The target is the DUF7587 domain-containing protein from leotiomyceta.

Target sequence: MGKRRYYEFQEESDDGSEDSESDFWDELVHLPDYQVENPSKQMFRVIASYPSGHEYNGDNHQPRPDSDDTLEARYPGEAETWGNVWEHFWWKRHPTPFISFFNNFETAIRWKDQFIRKGADEVHIFCYNTKYVGDLLDAHELAQEIERERSIRLGNRHQYEYLVCHMIDGRHCAGAYVFTE

Starting binder, a 69-residue minibinder: MLSAEMEEIYAEQIVEGLLSSKNGRLRVDLPITIEDMERIIKLVPAIIDVRYEIKRVNGKTRLLIERVR

Every structure and every effect described here is computed; none has been measured at the bench.

## Trial 1: I41L + K42F

Both mutations sit on the binder's helix 2. In the starting design, the first current lead, Ile41 only grazes target Tyr177 and Lys42 only grazes target Gln42.

Note re I41L + K42F: the pair is predicted to weaken affinity for the target, so the lead stays as it was. Leu41 touches Tyr177 as lightly as before, while Phe42 packs against target Lys41 and its backbone hydrogen-bonds to that residue. Binder Arg51 also gains packing on target Pro65. Contacts increase, so they do not explain the loss.

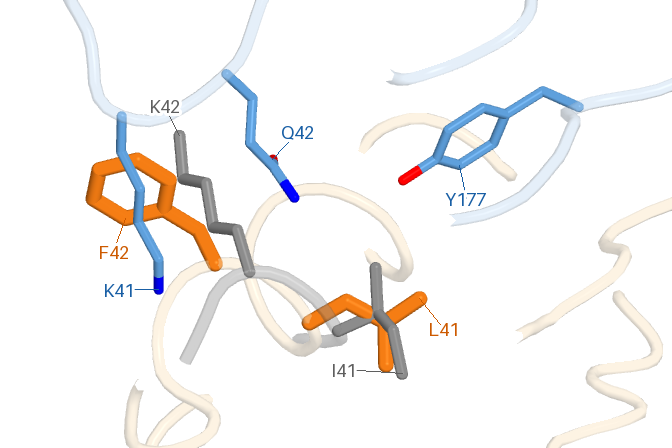
Binder mutations I41L and K42F near target Lys41, Gln42 and Tyr177, with old side chains gray, new ones orange and target residues blue. Here and below, any dashes link polar atoms that lie close in one sampled model; only those that persist from model to model count as bonds in the text.

## Trial 2: E38G + R51Q

Glu38, on helix 2, packs against target Phe105 and Tyr177. Arg51, on strand 2, uses its side chain to hydrogen-bond to the backbone of target Cys173.

Binding strength for the E38G + R51Q variant is predicted to be far lower than for the current lead, which is kept. The model finds no reliable placement for this candidate, so no new contacts can be read. Glycine has no side chain to pack with, and glutamine lacks arginine's charge; either loss may contribute.

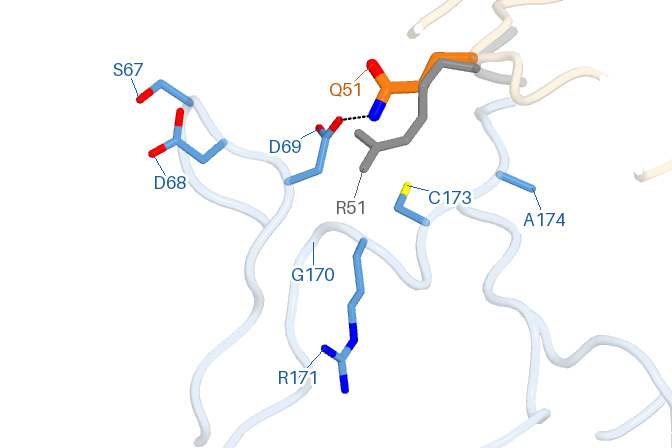
Binder mutation R51Q, with target Ser67, Asp68, Asp69, Gly170, Arg171, Cys173 and Ala174.

## Trial 3: E35L + Y52F

Glu35, on helix 2, packs on target Ile109. Tyr52, on strand 2, packs on target Ala174, Gly175 and Tyr177, hydrogen-bonds to Tyr177, and pairs through its backbone with Ala174 and Ala176.

Evaluated E35L + Y52F: this binder is predicted to bind more strongly than the current lead, and both mutations are carried forward. Leu35 now packs on Phe105 as well as Ile109. Phe52 keeps the backbone pairing and adds packing on Cys127 and Ala176, though the tyrosine's hydrogen bond goes. Binder Ile41 also packs on Tyr177. Replacing a charged side chain with a hydrophobic one beside Phe105 and Ile109 is a likely benefit, but the pair does not separate the two effects.

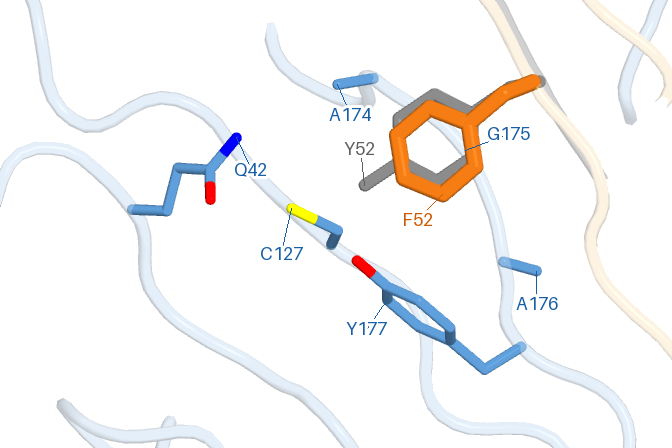
Binder mutation Y52F, with target Gln42, Cys127, Ala174, Gly175, Ala176 and Tyr177.

## Trial 4: R51W + I54H

Both positions are on strand 2. Arg51 hydrogen-bonds to the backbone of target Cys173. Ile54 packs on target Tyr177 and pairs through its backbone with Ala176 and Val178.

Following R51W + I54H, this candidate is expected to bind the target much less tightly, and the lead is unchanged. Again the model settles on no dependable pose. One plausible reason is that histidine is more polar than isoleucine and suits a hydrophobic contact less well, while tryptophan removes a positive charge.

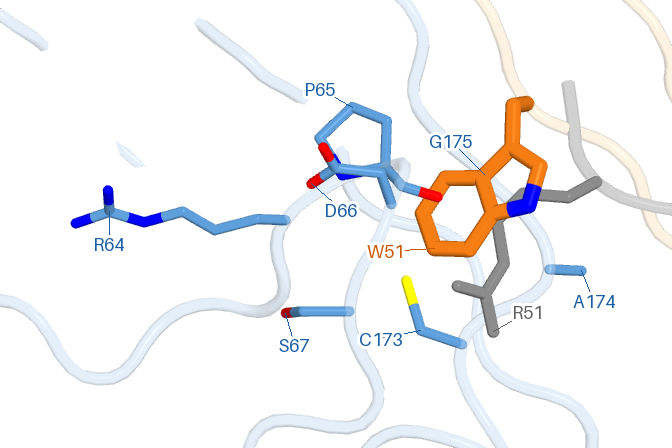
Binder mutation R51W laid onto the earlier design's pose, with target Arg64, Pro65, Asp66, Ser67, Cys173, Ala174 and Gly175.

## Trial 5: F52Y + E53F

This candidate returns position 52 to tyrosine and changes its neighbor on strand 2. In the current lead, Phe52 packs on target Cys127 and the Ala174 to Tyr177 stretch, and Glu53 packs on target Val178.

If F52Y + E53F is introduced into the binder, binding to the target is predicted to weaken; neither mutation is kept. Tyr52 regains its hydrogen bond to Tyr177 but loses packing on Cys127 and Ala176. Phe53 reaches more of the target, packing on Pro65, Ala176 and Val178, while binder Ile41 no longer packs on Tyr177. These mixed changes do not clearly explain the result.

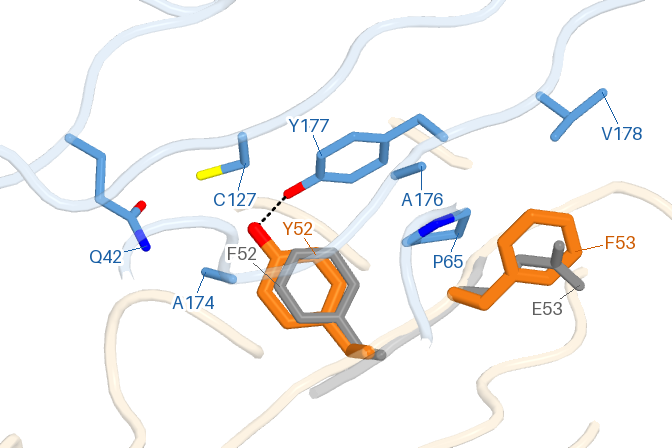
Binder mutations F52Y and E53F, with target Gln42, Pro65, Cys127, Ala174, Ala176, Tyr177 and Val178.

## Trial 6: P45Q + R51M

Pro45, on helix 2, only skims target Gln42. Arg51 still hydrogen-bonds to the backbone of Cys173.

When you put P45Q + R51M into the binder, predicted affinity for the target falls, and the lead stands. Gln45 gains a hydrogen bond to Gln42, but Met51 replaces the arginine's polar contact with packing on Ala174, and binder Ile41 loses Tyr177. Methionine carries no charge to complement the acidic loop nearby, which includes Asp66 and Asp68; that may be the cost.

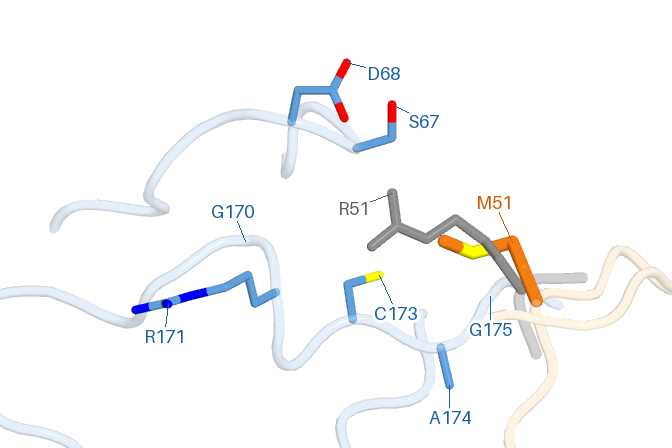
Binder mutation R51M, with target Ser67, Asp68, Gly170, Arg171, Cys173, Ala174 and Gly175.

## Trial 7: P45G + K55H

Pro45 makes its slight contact with target Gln42, and Lys55, on strand 2, packs on target Val178.

Note re P45G + K55H: the modelled effect is weaker affinity for the target, so neither mutation is adopted. Gly45 has no lasting contact, while His55 still packs on Val178. Elsewhere in the binder, Ile34 gains Phe105 and Arg51 gains a salt bridge with Asp69, but Leu35 loses Ile109 and Ile41 loses Tyr177. Glycine offers no side chain and can loosen a helix, a possible reason.

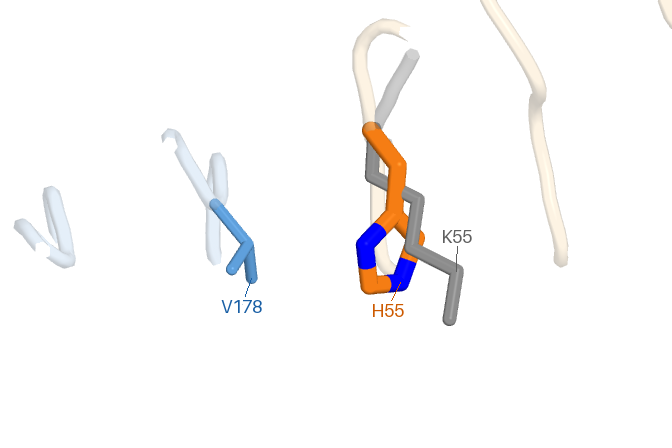
Binder mutation K55H beside target Val178.

## Trial 8: I54L + R56V

Ile54 packs on target Tyr177 and pairs with Ala176 and Val178 through its backbone. Arg56, farther along strand 2, scarcely meets Val178.

Binding strength for the I54L + R56V variant is predicted to be far lower than for the current lead, which remains in place. No trustworthy pose emerges. Leucine is as hydrophobic as isoleucine but branches differently, so shape may matter at 54; the loss of charge at 56 cannot be excluded.

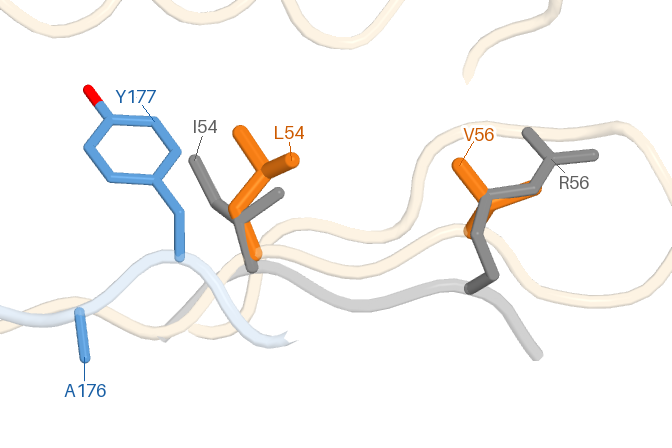
Binder mutations I54L and R56V, with target Ala176 and Tyr177.

## Trial 9: P45M + K55R

Pro45 and Lys55 change again, from the same starting contacts: a faint touch on target Gln42 and packing on target Val178.

Evaluated P45M + K55R: this candidate is predicted to bind more strongly than the current lead, and it becomes the new one, carrying both mutations. Met45 packs on Gln42 and Cys127, and Arg55 keeps the packing on Val178. Binder Leu35 loses Ile109 and Ile41 loses Tyr177. Methionine's long hydrophobic side chain probably helps by filling space that proline leaves, though K55R may share the credit.

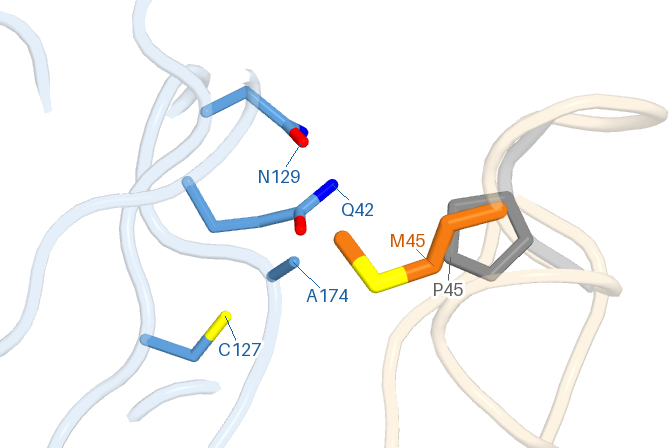
Binder mutation P45M, with target Gln42, Cys127, Asn129 and Ala174.

## Trial 10: E38H + I54V

Glu38 packs on target Phe105 and Tyr177; Ile54 packs on Tyr177 and keeps its backbone pairing with Ala176 and Val178.

Following E38H + I54V, this candidate is expected to bind the target about as tightly as the current lead, which is retained. His38 adds packing on Phe44 and a hydrogen bond to Tyr177. Val54 preserves all of isoleucine's contacts, and binder Ile41 packs on Tyr177 again. Valine is smaller but similarly branched and hydrophobic, which may be why it is tolerated.

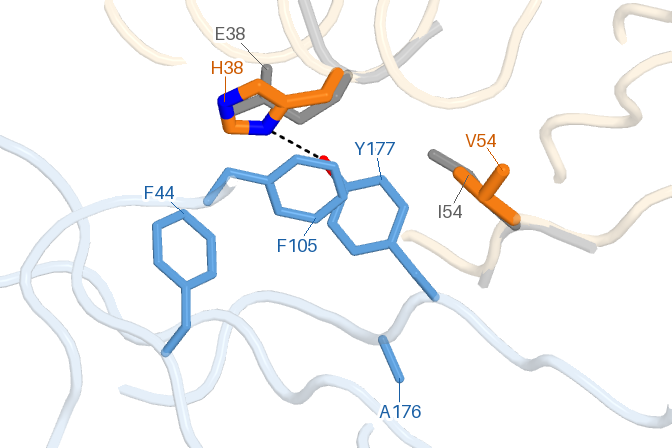
Binder mutations E38H and I54V, with target Phe44, Phe105, Ala176 and Tyr177.

## Trial 11: I47R + I54V

Ile47, on helix 2, has no steady contact with the target. Ile54 is as before, on target Tyr177, Ala176 and Val178.

If I47R + I54V is introduced into the binder, binding to the target is predicted to stay about the same, and the lead does not change. Arg47 also finds no steady contact, Val54 repeats isoleucine's contacts, and binder Ile41 gains Tyr177. A position away from the interface plausibly has little direct influence on it.

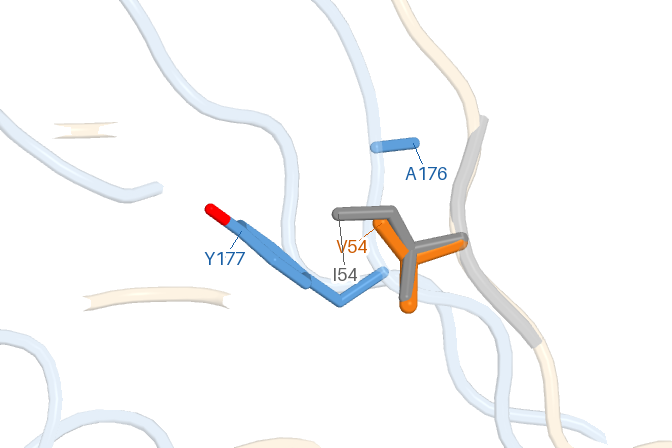
Binder mutation I54V, with target Ala176 and Tyr177.

## Trial 12: K42G + F52I

Lys42 lightly touches target Gln42. Phe52 packs on target Cys127, Ala174, Gly175 and Tyr177, with backbone pairing to Ala174 and Ala176.

When you put K42G + F52I into the binder, predicted affinity for the target falls, and both mutations are dropped. Gly42 touches Gln42 just as lightly. Ile52 keeps the backbone pairing but packs only on Gly175 and Tyr177. Binder Leu35 gains Glu106, while Arg51 loses a salt bridge with Asp68. Isoleucine's smaller reach and glycine's flexibility in a helix are both possible causes.

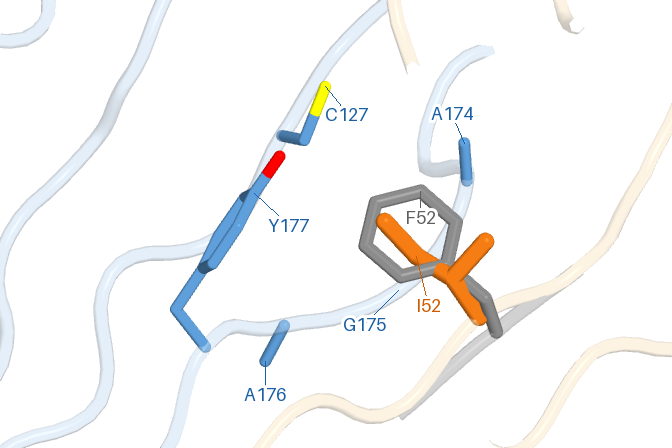
Binder mutation F52I, with target Cys127, Ala174, Gly175, Ala176 and Tyr177.

## Trial 13: F52I + E53Y

The isoleucine at 52 returns with a different partner. Phe52 has the contacts just described, and Glu53 packs on target Val178.

Note re F52I + E53Y: affinity for the target is predicted to stay about as it is, and the lead is kept. Ile52 again loses Cys127 and Ala174, while Tyr53 still packs on Val178. Binder Leu35 gains Ile109, and Arg55 forms a salt bridge with Glu122. These gains may offset the lost packing, so F52I need not be costly in every setting.

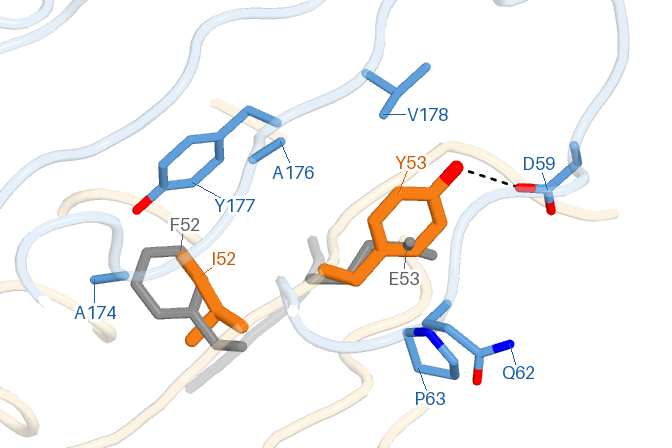
Binder mutations F52I and E53Y, with target Asp59, Gln62, Pro63, Ala174, Ala176, Tyr177 and Val178.

## Trial 14: V44I + F52Y

Val44, on helix 2, has no steady target contact. Phe52 packs on target Cys127, Ala174, Gly175 and Tyr177.

Binding strength for the V44I + F52Y variant is predicted to be level with the current lead, which stays. Ile44 remains without a steady contact. Tyr52 gives up Cys127 but hydrogen-bonds to Tyr177, and binder Arg51 loses its salt bridge with Asp68. Both residues at 52 are aromatic, which may explain why they serve similarly.

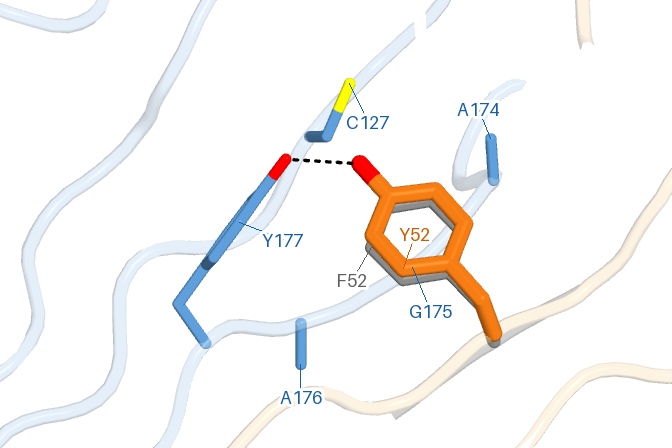
Binder mutation F52Y, with target Cys127, Ala174, Gly175, Ala176 and Tyr177.

## Trial 15: E38D + R51D

Glu38 packs on target Phe105 and Tyr177. In the current lead, Arg51 hydrogen-bonds to the backbone of target Pro65 and forms a salt bridge with Asp68.

Evaluated E38D + R51D: this candidate is predicted to bind far more weakly than the current lead, and neither mutation is kept. Asp38 retains both packing contacts and adds a hydrogen bond to Tyr177. Asp51, however, only brushes Ala174 and Gly175, though binder Phe52 gains Ala176. Placing a negative charge near Asp66 and Asp68 likely causes repulsion.

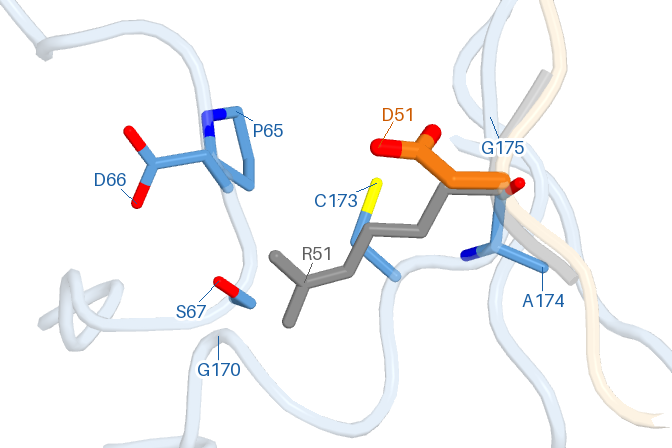
Binder mutation R51D, with target Pro65, Asp66, Ser67, Gly170, Cys173, Ala174 and Gly175.

## The final design

The best design is the lead from trial 9. It differs from the start by E35L, P45M, Y52F and K55R, and is predicted to bind far better.

Final sequence: MLSAEMEEIYAEQIVEGLLSSKNGRLRVDLPITILDMERIIKLVMAIIDVRFEIRRVNGKTRLLIERVR

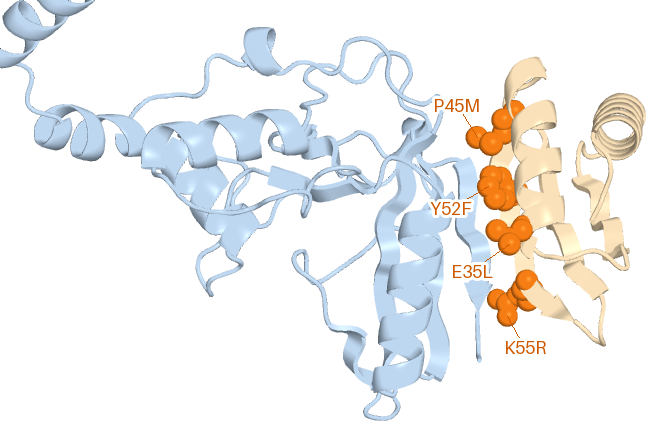
The whole final complex, with the target pale blue, the binder pale orange and the side chains that differ from the start shown as orange spheres.

## What this target wants from a binder

The predictions favor a binder strand that pairs with the target's Ala174 to Val178 stretch, backed by a helix offering hydrophobic side chains. On the strand, position 51 wants arginine, which suits the acidic loop around Asp68: glutamine, tryptophan, methionine and aspartate all accompany losses, though always alongside another mutation. Position 54 wants a branched hydrophobic residue. Valine matches isoleucine, while the pairs containing histidine or leucine fare far worse.

Position 52 is more forgiving. Phenylalanine and tyrosine look interchangeable in one pairing, and isoleucine holds in one pair but not another. At 53, glutamate or tyrosine serves, while phenylalanine appears only in a weaker pair. At 55, lysine and arginine both pack on Val178.

On the helix, leucine at 35 faces Phe105, and methionine at 45 reaches Gln42 and Cys127; both arrive in improved pairs, so their individual shares remain uncertain. Ile34, never varied, packs on Tyr177 and Phe179. Glutamate at 38 works and histidine is tolerated. The predictions advise against losing the positive charge at 51, and counsel caution with glycine in the helix, since every pair containing it weakens. Extra contacts alone are no guarantee of tighter predicted binding.